# Fitting a minibinder to a Plateaulakevirus DNA binding protein

Our starting design is a 64-residue minibinder with three helices, two of which rest against a DNA binding protein from Plateaulakevirus. Every structure and binding verdict here is computed, and none has been checked by experiment.

The target: MEKEIKMSKASEFSEYLRENYPVNNYTNAQRKSLFNYGINDADYRTHPCFNKKQLKCPIYSVWTGILARVYDKNQREVYPTYREVSVCEEWLMFSNFRKWFIENHIDGYAIDKDLLSQDNKIYSPETCVFVPTWLNNFTMDVKSRRGIYKIGVNWNNNREKFISRCSNPRTKKREHLGYFDNEINAYNAWLSRKLEHALDLKYEMDTIDLRIYPNVVEIIKSK

The starting binder: MKLYSLEEMQKLFEEVKKLKGDDLDKAIAEYDKAINATIKRGLSDMMLLKEKFQLFVWEEVKKE

In silico complex, binder last:
Amino acid sequence: MEKEIKMSKASEFSEYLRENYPVNNYTNAQRKSLFNYGINDADYRTHPCFNKKQLKCPIYSVWTGILARVYDKNQREVYPTYREVSVCEEWLMFSNFRKWFIENHIDGYAIDKDLLSQDNKIYSPETCVFVPTWLNNFTMDVKSRRGIYKIGVNWNNNREKFISRCSNPRTKKREHLGYFDNEINAYNAWLSRKLEHALDLKYEMDTIDLRIYPNVVEIIKSK
Amino acid sequence: MKLYSLEEMQKLFEEVKKLKGDDLDKAIAEYDKAINATIKRGLSDMMLLKEKFQLFVWEEVKKE
């Protein structure tokens, strides 16, 4: 006697395909491995066509996207950091990934392998979590670095000083933290403010997974 | 070949939603090509948009 768990819309669509577009044993036997590793063992057509519209299973799309990033040689050239990444043996079978997806997916959430453990190299049920857009946005600038100055820092030619700015995740406004004579002081202002924002979001992060907040703090500090 | 930003792809999706019949069918096929090409050249935020698009296609099929 357990409560019924409402499936996400992506999971409902996948179940609709399973109910309405089954495959026979011959079709299942004709499937080839994906990138020499992934096996589509679905008992349904994962992208059937109805009335000129292709119905693509969202779970299958996420799974093939992961496998492509990890094992497709062409995509490894685009994402060289994935050369050391792997997928757990369990998830090489699509049905196992699909089961985990349905049990864990929340509408509007995306899979992430990096927020539960810094420098993680494996996609698995233990290392992946679904994360909302606001959390992805909060961590995006910290994971991606651009420009010649430290994160949050720019140079103002007119004042001949560094500017420090940090986005506020609640108001969505970019806060001006002041002008500074050197880059390090401007960066320290950004760092302090970013950590304050992380702490302000700790409760929300903890509701997703208790490992997220401490890892986000370490990611921020390592910049 | 043009690269589309996330904002541009979101605006294009809203235009696809306004179409009907054969025009919608064509637009769905073209949007699918564009978003997949954009994802291969840039990543992440487009995957959630792609999921919304796939759900939209399912809802249109259910109206049949």

The binder's third helix supplies most of the interface. Its L55 and W58 lie against a target helix carrying K9, E12, F13 and Y16, while its L48 meets target A110, its E51 meets A10, and its Q54 hydrogen bonds to S61. The end of the binder, including V61 and E64, leans on the target loop around F50. From the second helix, D25 and D32 form salt bridges with that loop's K53 and K56.

Each step makes substitutions in the parent, meaning the best design so far, and is judged against it. Substitutions always refer to the binder.

Step 1. With D25V and E64R, predicted binding is far worse than the parent's. In the parent, D25 pairs with target K53 and E64 rests on target F50. The variant cannot be placed reliably, so its contacts are unknown. Removing two acids and adding a positive charge beside a lysine-rich loop is a plausible cause, though the two effects can't be separated.

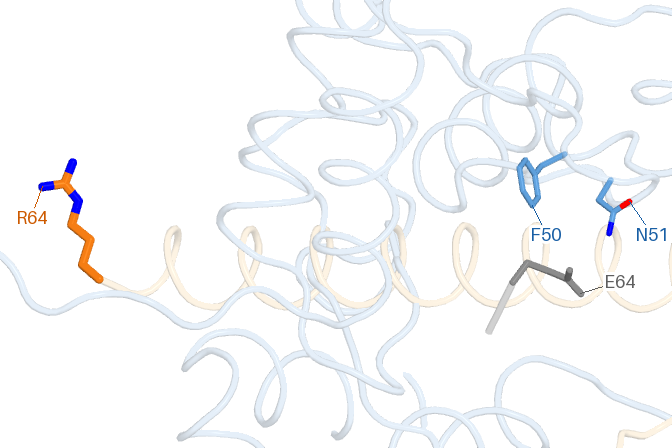
E64R beside target F50 and N51, with the variant overlaid on the parent's pose, the old side chain in gray, the new in orange and target residues in blue. In every panel, a dashed line is a polar contact in that particular model; only those that persist from model to model count as bonds in the text.

Step 2. As far as predicted binding goes, A29I is beneficial. The alanine, in the second helix, has no stable contact, while isoleucine just reaches target K52. Binder D25 also settles against target K53, although binder V57 and V61 ease away from it. The larger side chain may help by meeting the greasy stem of K52, but the contact is light. A29I is carried forward.

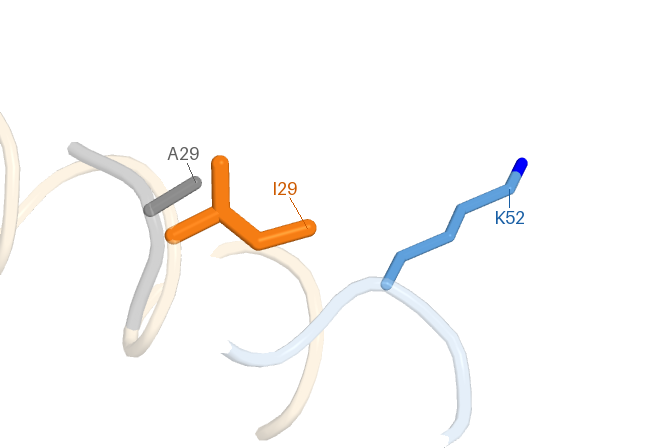
A29I with target K52.

Step 3. Note on R41A: predicted binding goes up. The arginine, late in the second helix, only grazes target Y79, and alanine makes no lasting contact, so the contacts don't explain the gain. Perhaps a long, flexible, charged side chain costs more here than it returns. The parent now carries A29I and R41A.

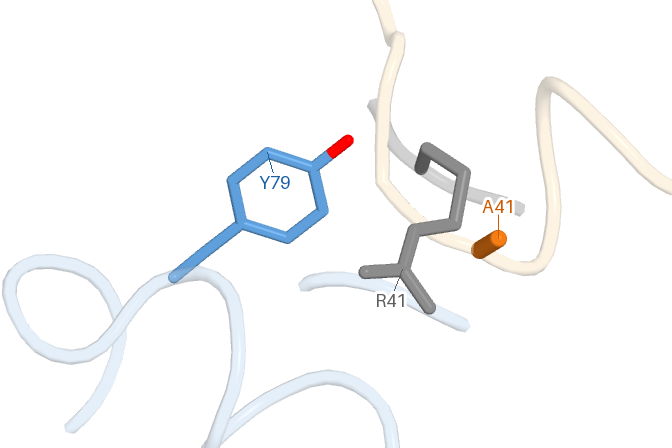
R41A with target Y79.

Step 4. In this model, G42A appears to leave the binder much worse at binding the target. G42 sits in the loop between the second and third helices, where its backbone hydrogen bonds to target Y79. With alanine that bond disappears and the binder shifts toward target V142, K143 and R145, taking its D25 and I28 off target K53. Glycine can adopt backbone angles that other residues find costly, and this turn may need them.

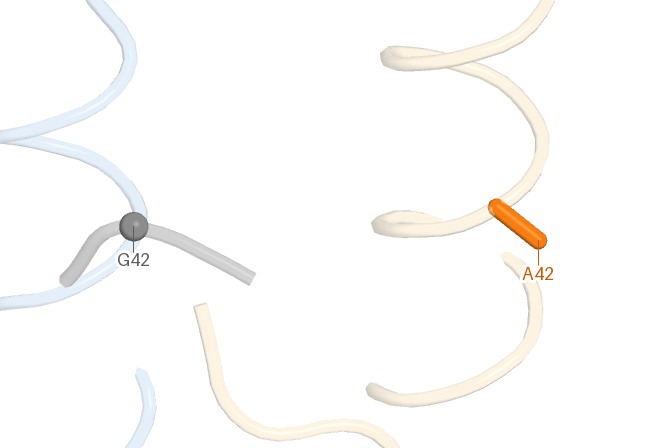
G42A, with the old binder overlaid on the new pose and no target residue near enough to draw.

Step 5. Here's the takeaway for L43F with D45W: predicted binding deteriorates sharply. Neither leucine nor phenylalanine at loop position 43 holds a stable contact. At the start of the third helix, D45 brushes target N136 and M140, and tryptophan lies more fully against M140. Meanwhile binder M47 loses target S61. The added bulk may unsettle this end of the helix, but either substitution could be responsible.

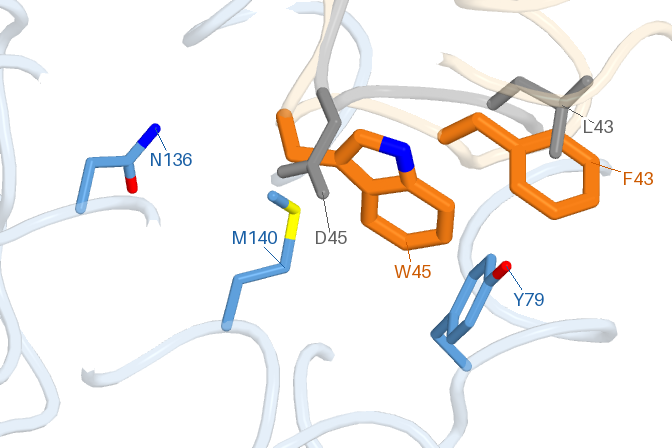
D45W and L43F with target Y79, N136 and M140.

Step 6. Predicted affinity for the L43Y and E51D variant goes down a long way. Tyrosine gains only a glancing contact with target Y79. In the third helix, E51 rests on target A10, whereas the shorter aspartate leaves it and just skims target P58. Binder Q54 also loses its packing with P58. Lost reach, or aspartate's poorer fit in helices, could matter, though the tyrosine may contribute too.

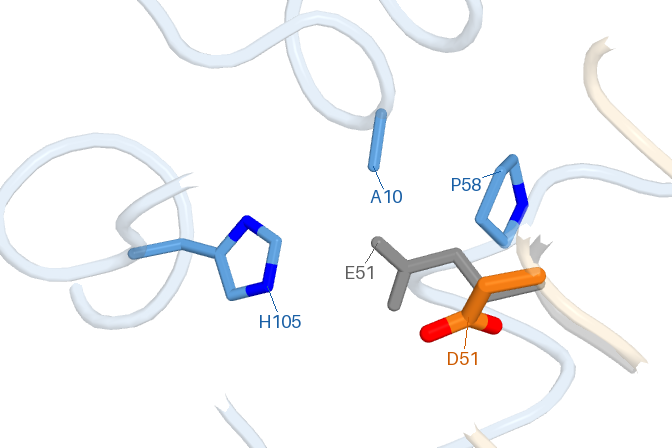
E51D with target A10, P58 and H105.

Step 7. After G42E, modelled binding is worse than the parent's. The backbone hydrogen bond to target Y79 goes, and the glutamate makes only faint contact with target R69. Binder L43 picks up R69, and binder M47 trades target S61 for I111. The drop is smaller than with alanine, but these new contacts apparently can't replace what the glycine turn provides.

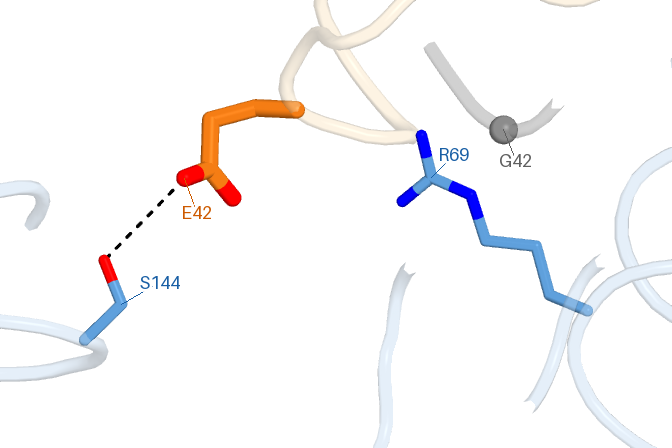
G42E with target R69 and S144, the old binder overlaid on the new pose.

Step 8. For predicted binding, L12I with G42L is strongly detrimental. Position 12, in the first helix, goes from no stable contact to brushing target R146. Leucine at 42 loses the bond to target Y79, and the binder swings toward target V142 and K143, giving up its hold on K53. The resemblance to step 4 suggests that replacing glycine is the main cause.

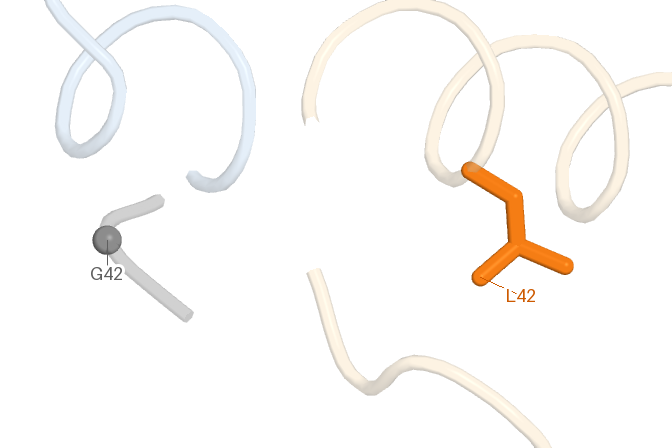
G42L, with the old binder overlaid on the new pose and no target residue within drawing range.

Step 9. Note on V57N: predicted binding goes down steeply. V57, in the third helix, has only light contact with target K53, Q54 and L55, and the variant yields no trustworthy pose to inspect. Asparagine is polar and a weak helix former, so it may disturb the binder's own structure or a sheltered patch beside the target loop.

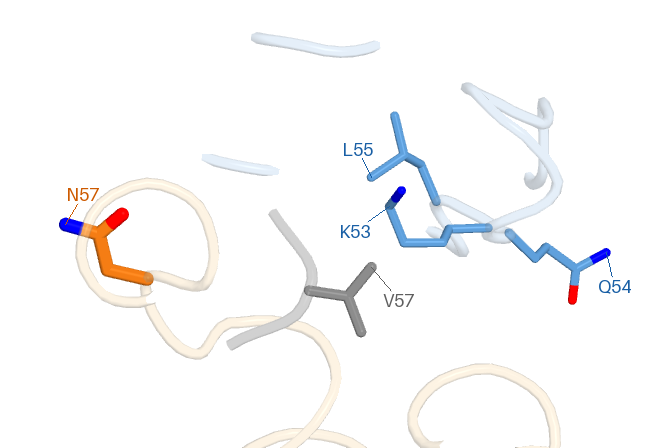
V57N with target K53, Q54 and L55, the variant overlaid on the parent's pose.

Step 10. In this model, D25H with L48F appears to leave the binder no better or worse at binding. Histidine swaps the salt bridge with target K53 for a hydrogen bond and also leans on target N51. L48 covers target G108, Y109 and A110, while phenylalanine keeps only G108. Both positions seem to have some latitude, unless a gain at one hides a loss at the other. The parent stays.

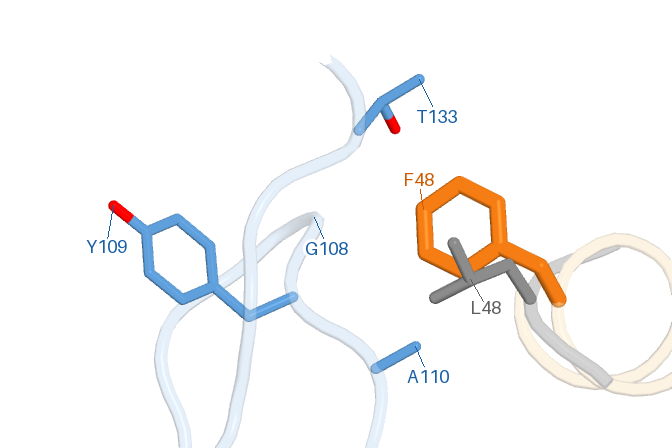
L48F with target G108, Y109, A110 and T133.

Step 11. The takeaway for E51D with E64D is that predicted binding deteriorates badly. Both substitutions keep the charge and shorten the side chain by one carbon. Position 51 again loses target A10. In the parent, the terminal E64 lies on target F50, hydrogen bonds to N51 and forms a salt bridge with K53, but aspartate only grazes F50 and N51. Reach seems to matter as well as charge, though neither substitution is tested alone.

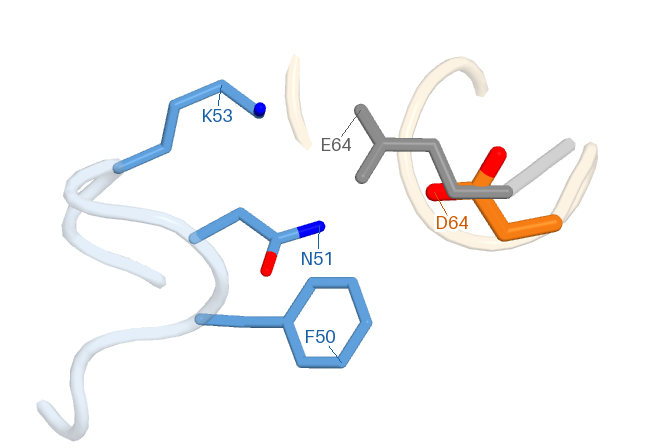
E64D with target F50, N51 and K53.

Step 12. Predicted affinity for the G42M variant falls heavily. The bond to target Y79 is lost and methionine finds no partner. The binder moves, bringing its L3, L12 and L19 against target M140 and R146 and abandoning the D25 and I28 contacts with target K53. Small, acidic and large hydrophobic replacements have all lost that bond, which points to the backbone as the problem.

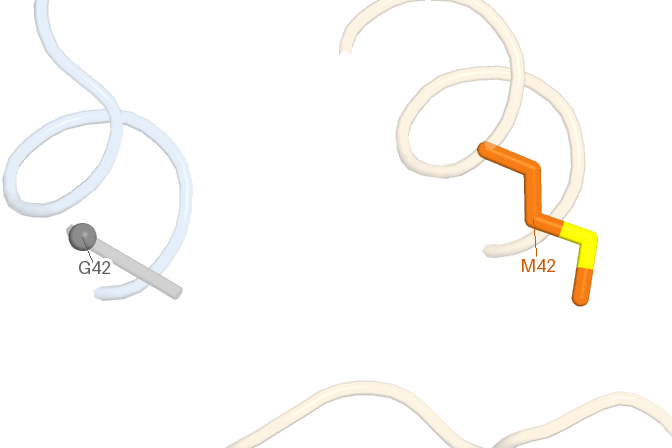
G42M, with the old binder overlaid on the new pose and no target residue close enough to show.

Step 13. With I28E and W58Y, expected binding is far worse than the parent's. Glutamate keeps I28's contact with target K53 and adds a salt bridge. W58 spans target E12, F13 and Y16, but the smaller tyrosine lets go of E12. The loss could come from reduced aromatic coverage or from putting a charge at a hydrophobic position in the second helix. Either way, the extra salt bridge doesn't rescue the pair.

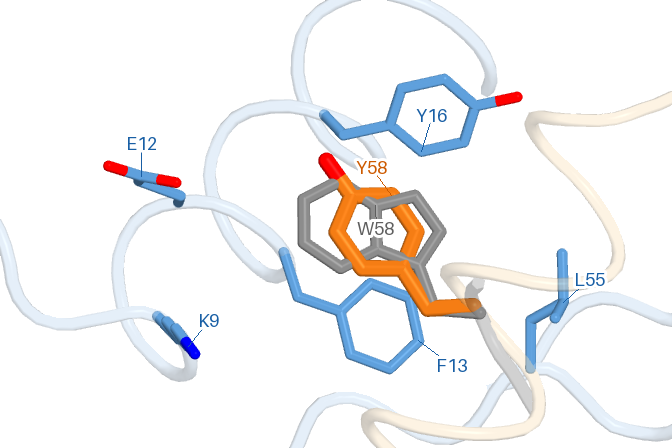
W58Y with target K9, E12, F13, Y16 and L55.

Step 14. As far as modelled binding goes, L48K is detrimental. Lysine gives up leucine's packing against target G108, Y109 and A110 for hydrogen bonds to T133 and the backbone of G108. Those bonds probably don't repay the cost of pulling a charge out of water. Since phenylalanine is tolerated in step 10, this spot appears to prefer a hydrophobic side chain.

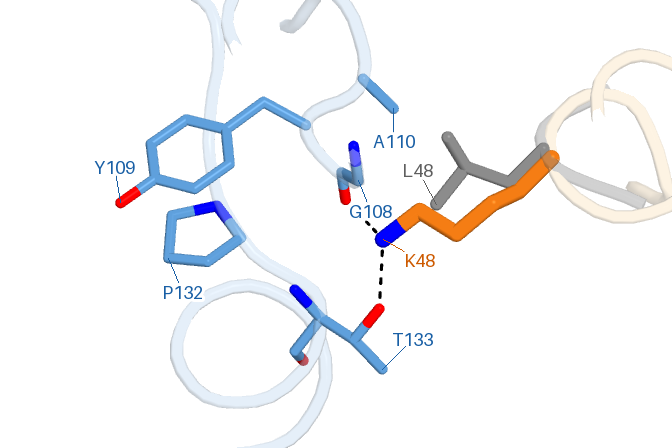
L48K with target G108, Y109, A110, P132 and T133.

Step 15. Note on V61A: predicted binding stays put. Valine, near the end of the third helix, sits against target F50 and L55. Alanine instead meets target K53 and makes a backbone hydrogen bond to N51. Binder V57 and E60 also close in on K53, and binder D32 pairs with target K56. These gains seem to offset the lost packing, and the parent keeps its valine.

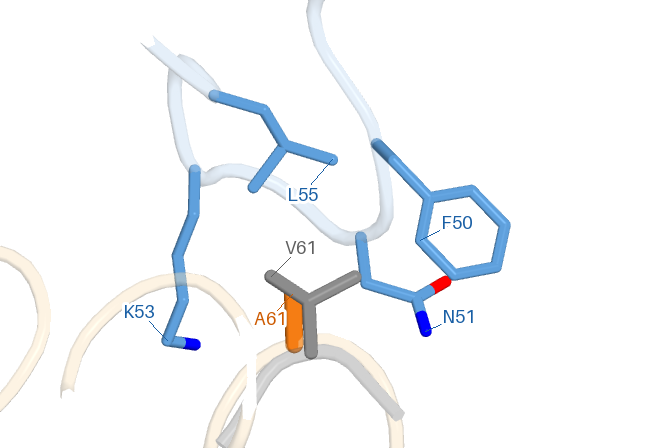
V61A with target F50, N51, K53 and L55.

Step 16. In this model, S44W with K50N appears to leave the binder better at binding the target. Serine, at the head of the third helix, has no stable contact, whereas tryptophan nestles against target R69, Y79 and Y82 and hydrogen bonds to Q75. Such a patch suits a broad ring with a hydrogen bond donor. Binder K50 sits near the like charge of target K56, and asparagine removes that pairing while brushing target S61. K56 now engages binder D32 and Q54. Either substitution could drive the gain, and both are carried forward.

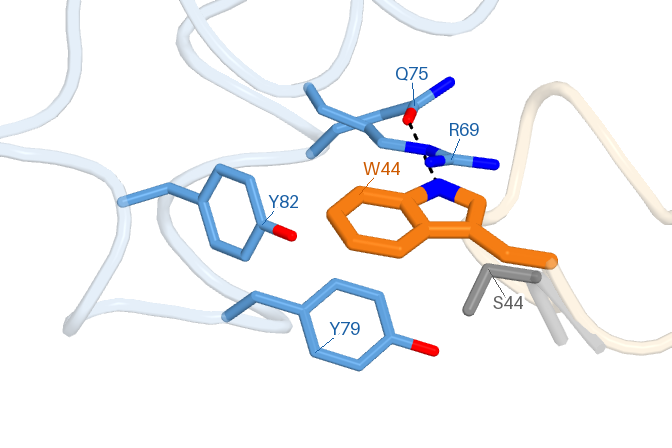
S44W with target R69, Q75, Y79 and Y82.

Step 17. The takeaway for S5T is that predicted binding holds steady. Neither residue at this loop position, near the binder's beginning, keeps any contact with the target. A hydrogen bond appears between binder N36 and target K56 without an evident benefit, and the parent is unchanged.

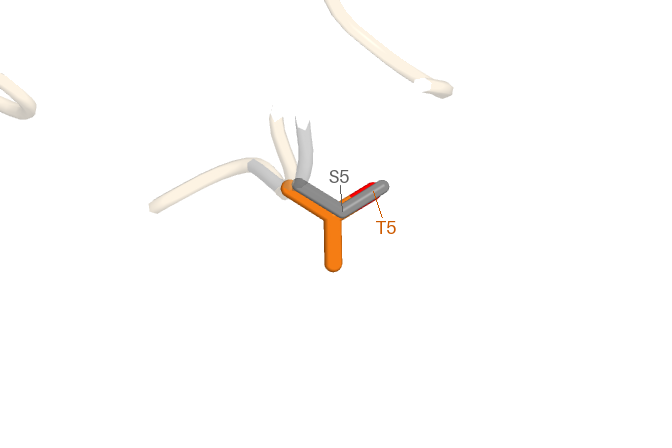
S5T, with no target residue near enough to draw.

The best design is the one from step 16, carrying A29I, R41A, S44W and K50N. Its modelled interface is confident, and it is predicted to bind far better than the starting design.

The final binder: MKLYSLEEMQKLFEEVKKLKGDDLDKAIIEYDKAINATIKAGLWDMMLLNEKFQLFVWEEVKKE

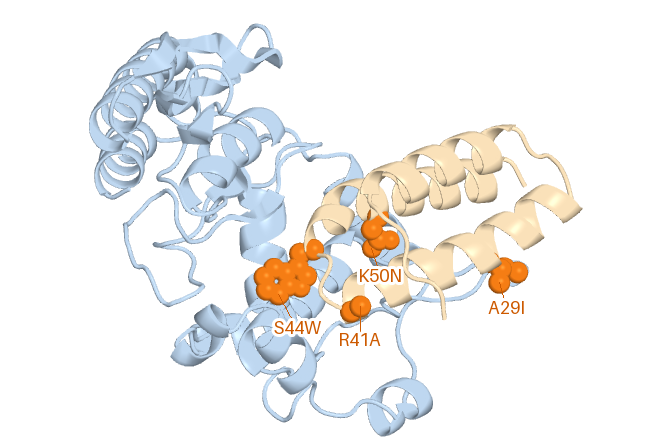
The final complex, with the target in pale blue, the binder in pale orange and side chains that differ from the start as orange spheres.

So what does this target want? The predictions favor a third helix with large aromatics at well-separated positions: W44 against target R69, Y79 and Y82, and W58 against target E12, F13 and Y16. Between them, hydrophobic M47, L48 and L55 meet target V62, A110 and F13 respectively, and binder Q54 bonds to target S61. Valine is preferred to asparagine at binder position 57, while position 61 tolerates alanine.

Facing the target's lysine-rich loop, the favored design mixes acids (D25, D32 and E64) with hydrophobic side chains (I28 and I29) and has neutral asparagine at binder position 50. The predictions also favor alanine over arginine at binder position 41 and, most consistently, glycine at 42, whose backbone bonds to target Y79.

They argue against replacing that glycine or putting lysine at 48. More tentatively, since the evidence comes from paired substitutions, they discourage shortening E51 or E64, shrinking W58, adding bulky aromatics at 43 and 45, and making the binder more positive opposite the target's lysines.